# A nanobody against a DUF6129 domain-containing protein

The target, a DUF6129 domain-containing protein or one domain of it: MAVAATELTEIERMLGSPEAVTQAFLALRQKFPHLAWIRCDASDVTETPYRSVGAFDLHLLDSADHCAQITDDPGRATGIVLAKRAAGS

The starting nanobody, numbered sequentially like the target: QVQLVESGGGVVQAGGSLRLSCAASGSNFIIKQPAWYRQAPGNVRRLVAAINAGSGGTNYEDSVRGRFTISRDNAENTVSLQMNSLKPEDTAIYYCNVIWRYYGSPILLMSWGQGTQVTVSS

Here is the predicted structure of the unmutated complex.
Amino acid sequence: MAVAATELTEIERMLGSPEAVTQAFLALRQKFPHLAWIRCDASDVTETPYRSVGAFDLHLLDSADHCAQITDDPGRATGIVLAKRAAGS
Amino acid sequence: QVQLVESGGGVVQAGGSLRLSCAASGSNFIIKQPAWYRQAPGNVRRLVAAINAGSGGTNYEDSVRGRFTISRDNAENTVSLQMNSLKPEDTAIYYCNVIWRYYGSPILLMSWGQGTQVTVSS
Repeated sequence: MAVAATELTEIERMLGSPEAVTQAFLALRQKFPHLAWIRCDASDVTETPYRSVGAFDLHLLDSADHCAQITDDPGRATGIVLAKRAAGS
Repeated sequence: QVQLVESGGGVVQAGGSLRLSCAASGSNFIIKQPAWYRQAPGNVRRLVAAINAGSGGTNYEDSVRGRFTISRDNAENTVSLQMNSLKPEDTAIYYCNVIWRYYGSPILLMSWGQGTQVTVSS
């Protein structure tokens, strides 16, 4: 159930498009409903993002055990934390 | 909008104990997974302990299993970390973390506290 490389590529493309600023989270959840999706402010997350695209930092989430946790290993990633960066920072 | 306030950090000798506490406040929120992370100097922030609020299942980092206990108080919206048999290696900034949602919303959100320093002297 780990995220596929082709899925990550498409996620990154969707995050980089102009319409992503307002509706990216809902569109991504609809297209990839098998992944867990969490939203947060990027200012709260000190970890190095897996990718930075457009206004967003993308962090990977491992939710295979009782509890979800941030991971840097796409082979363990069953979800995505989408962190929105504030304008001007 | 969930605000997290940590307390209980400090300096302690090896073999000692500390209890960290994190109070969550806000309107119309449900905590799905309270957790503690820690970050030692020069290292990435890593999970220490978490509770799945639905199942009650817990995760612990291997190096703290048997020494640390995560617990929660639903009435107070408080999560605690009891840290026993502390070692110098446990020295880090400890961060409260929650996965949560608003009532009536399926959208999961993540929030972090500001961190509290724990220093274990030898």

All structures and effects described here are computed, not measured, and may not reflect real binding.

## CDR3 and the target's R39 strand

Round 1 makes N59->F/P106->E/L109->D/M110->E, and the binding prediction is a large loss. No reliable pose emerges, so the starting design remains the template. In it, binder L109 lies against target R39, while M110 packs on target I38 and hydrogen-bonds to R39, backbone to backbone. Acids may suit this partly greasy surface poorly.

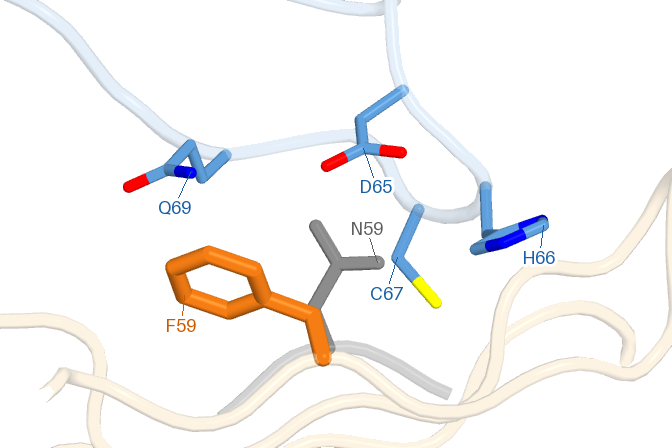
N59->F overlaid on the template's pose near target D65, H66, C67 and Q69, with the old side chain gray, the new orange and the target blue. Here and below, any dashes link polar atoms that lie close in one sampled model; a bond that most other predictions lack is treated as absent in the text.

In round 2, with Q33->N/N52->M/L108->I/L109->S, predicted binding is far weaker than the template's. Again the pose is uncertain. Binder Q33 and N52 normally hydrogen-bond to the backbone of target A68 and H66, respectively; a shorter amide may not reach, and methionine cannot substitute.

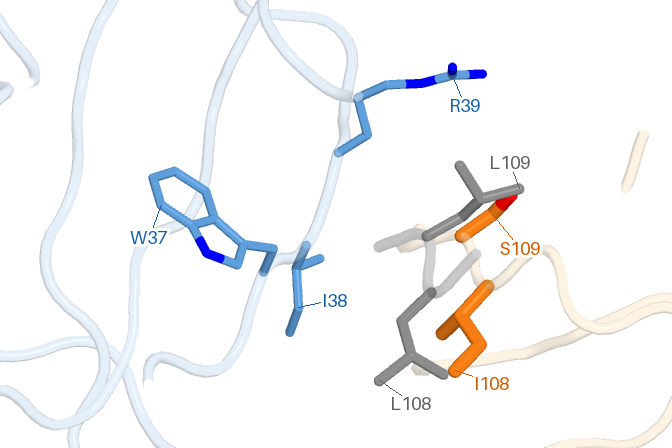
L108->I/L109->S overlaid on the template's pose near target W37, I38 and R39.

Carrying Q33->W/P34->M/L108->Q/L109->D in round 3, the nanobody is expected to be a much weaker binder. It finds no dependable pose. Binder L108, which covers target I38 and also pairs with R39's backbone, turns polar, while a bulky indole replaces Q33 beside target C67 and A68. Either could hurt.

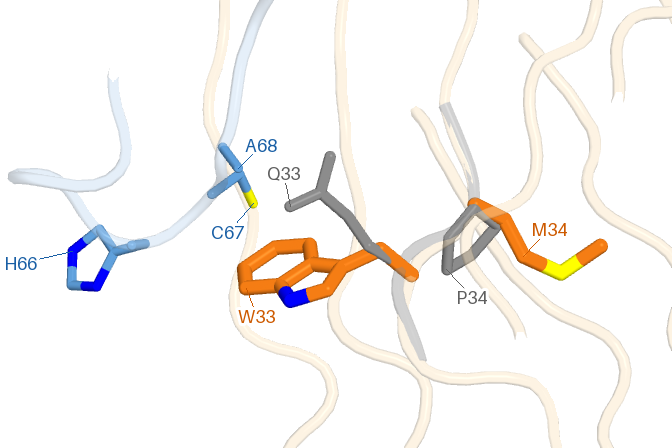
Q33->W/P34->M overlaid on the template's pose near target H66, C67 and A68.

Round 4, Q33->W/Y103->V/L108->G/L109->D, is another large predicted loss. Binder Y103 has no steady contact to lose, but glycine at 108 removes the side chain covering target I38. Without a settled pose, the cause stays open.

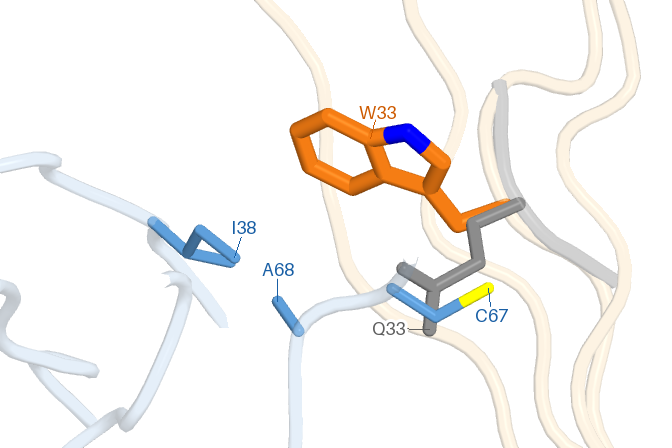
Q33->W overlaid on the template's pose near target I38, C67 and A68.

## The H66–I70 loop and the neighbouring strand

With N59->G/L109->K in round 5, modelled binding comes out weaker than the template's. Binder G59 only grazes target C67, where asparagine packed, and K109 hardly reaches target R39, perhaps because like charges repel. New packing between binder N52 and target H66 does not appear to compensate.

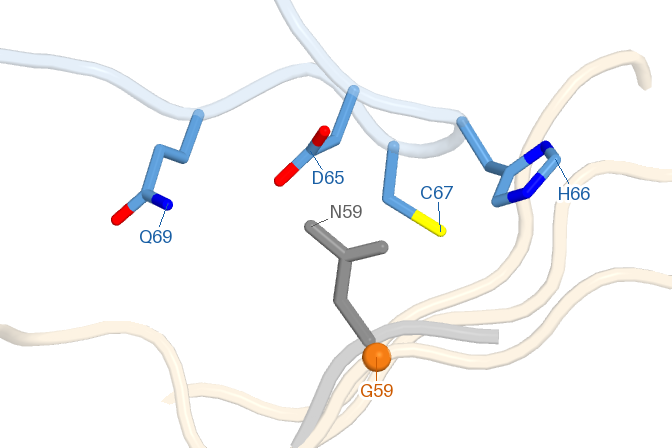
N59->G near target D65, H66, C67 and Q69.

Round 6, N52->R/N59->G, is predicted to make a much weaker binder. Binder R52 packs on target H66, but its hydrogen bond shifts from that residue's backbone to D65's. Since G59 is shared with round 5, the larger drop suggests that the long arginine fits poorly.

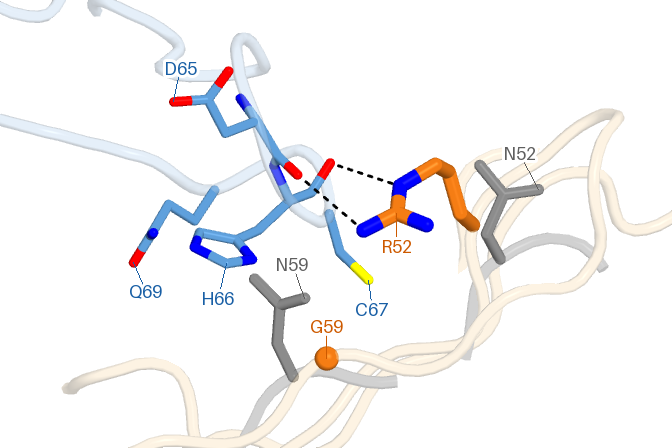
N52->R/N59->G near target D65, H66, C67 and Q69.

The prediction for round 7, N52->D/L108->F/L109->F/M110->N, is a large loss. No trustworthy pose remains. Aspartate lacks the donor that binder N52 offers target H66, and both residues packing on target I38 from 108 and 110 change together, so blame cannot be divided.

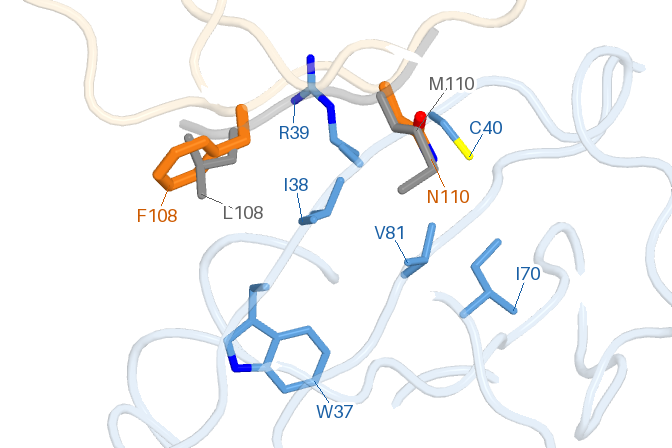
L108->F/M110->N overlaid on the template's pose near target W37, I38, R39, C40, I70 and V81.

With Q33->N/L108->T in round 8, computed binding is far weaker. Just two shortened side chains leave the pose unresolved, suggesting that reach matters from binder 33 to target A68, from binder 108 to target I38, or both.

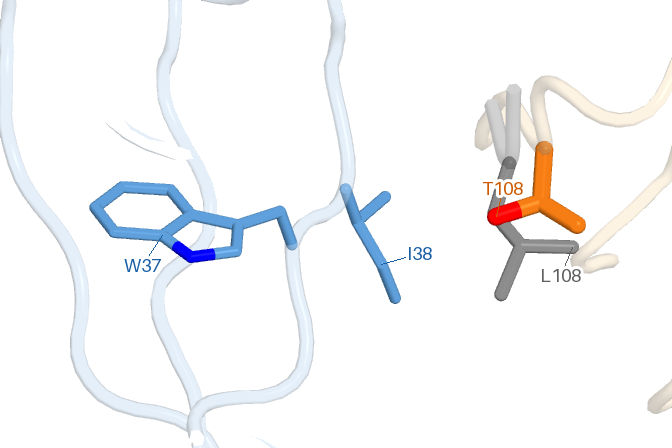
L108->T overlaid on the template's pose near target W37 and I38.

Carrying I30->V/Q33->F/P34->M/L109->D in round 9, the nanobody is predicted to be a weaker binder than the template. Binder positions 30 and 34 make no steady contact. F33 still packs on target C67 and A68 but gives up the hydrogen bond. D109 forms a salt bridge with target R39, yet binder I99 and M110 both leave target I38, with I99 moving to target L61. The pose survives, so D109 alone probably does not explain the earlier collapses.

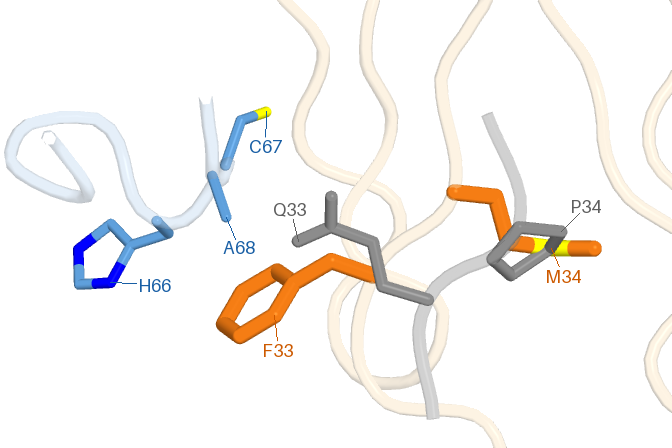
Q33->F/P34->M near target H66, C67 and A68.

## Around H66, R39 and the R29 helix

For G57->K/T58->E/P106->E/L109->Y in round 10, the predicted result is a gain. This variant becomes the template. Binder K57 packs on target H66, which glycine only brushed, and Y109 keeps the packing on target R39. E58 has no steady contact, and E106 scarcely meets target R29. The added surface against H66 is a plausible contributor, though no mutation is isolated.

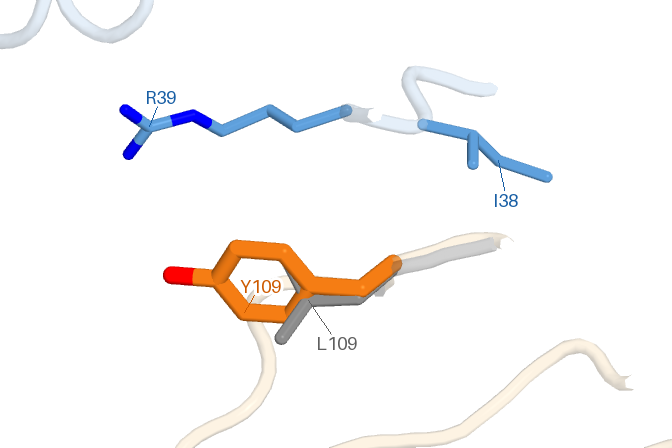
L109->Y near target I38 and R39.

With N52->Q/E58->K/N59->E/I107->T in round 11, predicted binding falls far below the new template's. Binder Q52 bonds to target D65's backbone instead of H66's, as arginine did, and E59 loses the hydrogen bond that N59 makes to D65 in this template. T107 still touches target F25. Binder Q33 lets go of target A68, and binder Y37 switches its backbone partner from target I70 to A68, suggesting that the grip on the loop has slipped.

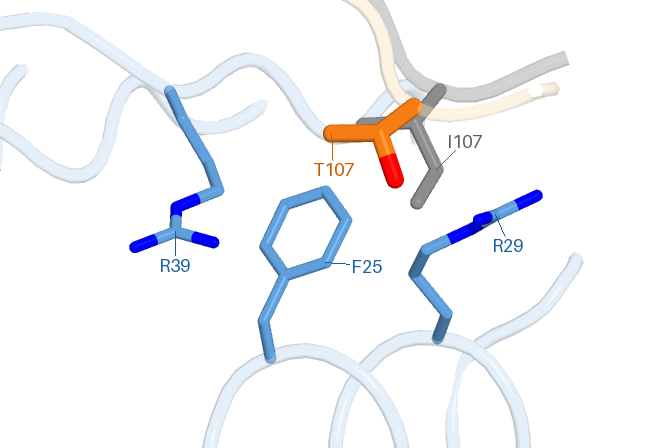
I107->T near target F25, R29 and R39.

Round 12, E106->D/Y109->L, is expected to bind about as well as the template, which is kept. Binder D106 gains a salt bridge with target R29, and L109 packs on target R39 as tyrosine did. Either both changes matter little or they cancel.

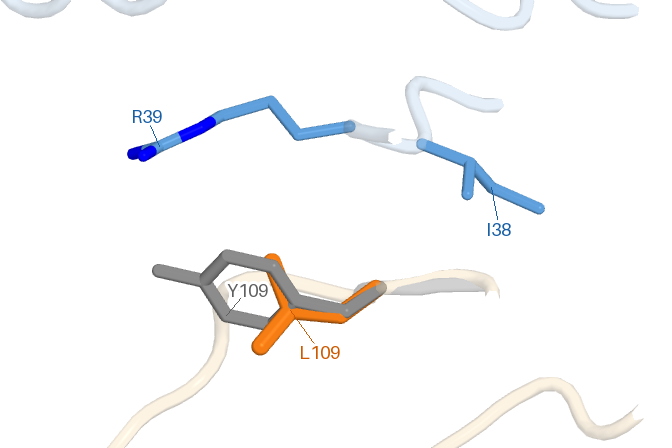
Y109->L near target I38 and R39.

## The I38 patch and its surroundings

Round 13, I99->F/Y109->I, is a large predicted loss. The pose becomes unreliable. Binder I99 normally packs on target I38, where a phenyl ring may be too bulky, although isoleucine's branching at 109 could also disturb the contact with target R39.

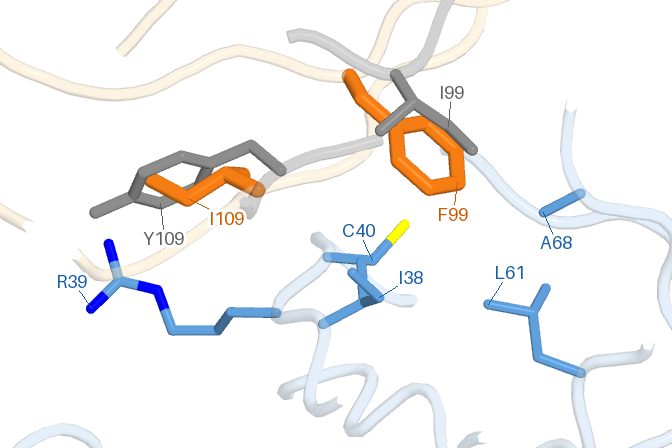
I99->F/Y109->I overlaid on the template's pose near target I38, R39, C40, L61 and A68.

With I99->T/L108->I in round 14, modelled binding comes out far weaker. Binder I108 preserves leucine's packing on target I38 and backbone bond to R39, whereas the smaller, polar T99 nearly loses I38. That points toward position 99, without clearing 108.

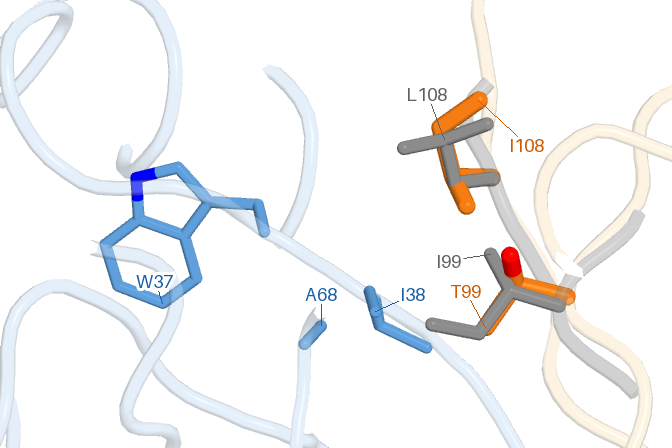
I99->T/L108->I near target W37, I38 and A68.

Carrying K57->Y/Y109->W in round 15, the nanobody is predicted to be a stronger binder, and it becomes the template. Binder Y57 and W109 keep their partners, target H66 and R39, and framework W112 adds packing on target V45. Broad rings may lie well against histidine and arginine, though their shares cannot be separated.

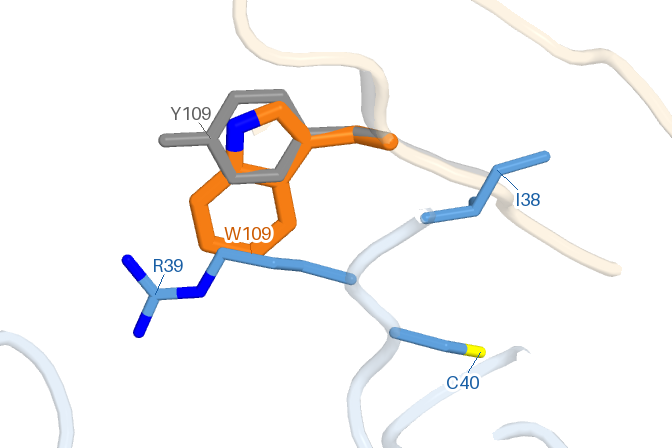
Y109->W near target I38, R39 and C40.

The prediction for round 16, Q33->L/Y57->H/I107->Y/L108->Q, is a large loss, and the template stays. Binder L33 cannot hydrogen-bond to target A68, and H57 largely loses target H66. Y107 leaves target R39 and spreads over the helix at F25, L26 and R29. Q108 keeps its contacts but puts an amide against hydrophobic target I38. Framework Y37 and L47 lose target I70 and Q69, so the extra helix contact may come with a poorer fit on the loop.

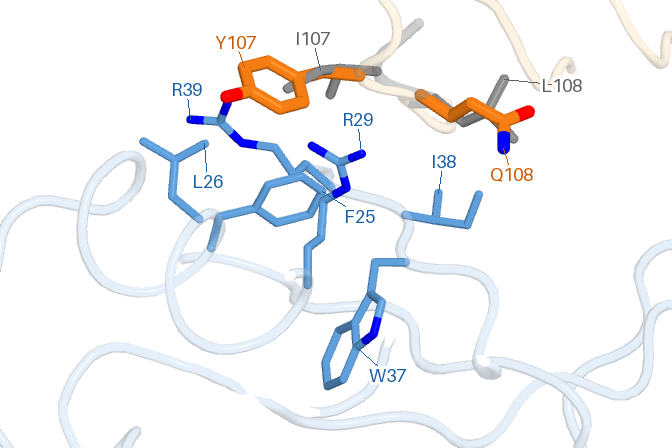
I107->Y/L108->Q near target F25, L26, R29, W37, I38 and R39.

## What the target wants

The best design comes from round 15. It carries G57->Y/T58->E/P106->E/L109->W relative to the start and is predicted to bind far better, with a confidently modelled interface.

Its sequence: QVQLVESGGGVVQAGGSLRLSCAASGSNFIIKQPAWYRQAPGNVRRLVAAINAGSGYENYEDSVRGRFTISRDNAENTVSLQMNSLKPEDTAIYYCNVIWRYYGSEILWMSWGQGTQVTVSS

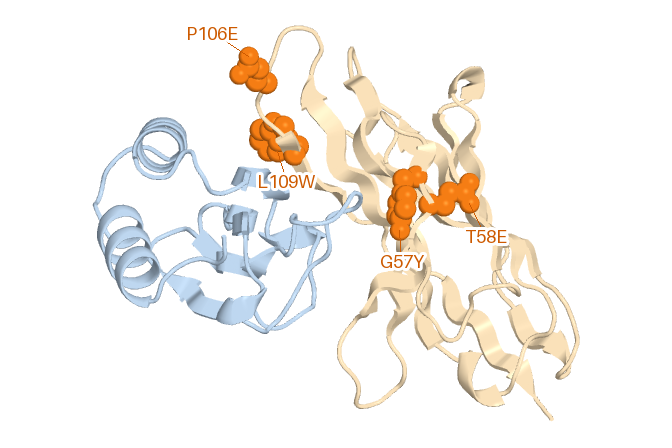
The whole final complex, with the target pale blue, the binder pale orange and side chains differing from the start as orange spheres.

The predictions favor a CDR3 that pairs with target R39's backbone through binder 108 and 110 and surrounds target I38 with medium-sized hydrophobic side chains: I99, L108 and M110, the last also reaching target C40, I70 and V81. Binder I107 bridges target F25 and R39. At binder 109, leucine, tyrosine and tryptophan all appear acceptable, with tryptophan in the best design.

On the target's loop, they favor amides of the original length: binder Q33 for A68's backbone, N52 for H66's, and N59 against C67, with a tyrosine at binder 57 covering H66. The framework completes the interface, with binder Y37, R45, L47 and W112 meeting target I70, E47, Q69 and D44, respectively.

They argue against polar or reshaped side chains around target I38, longer residues at binder 52, charge at binder 109, and trading packing or backbone hydrogen bonds for salt bridges. Because every round combines mutations, each of these preferences remains an inference.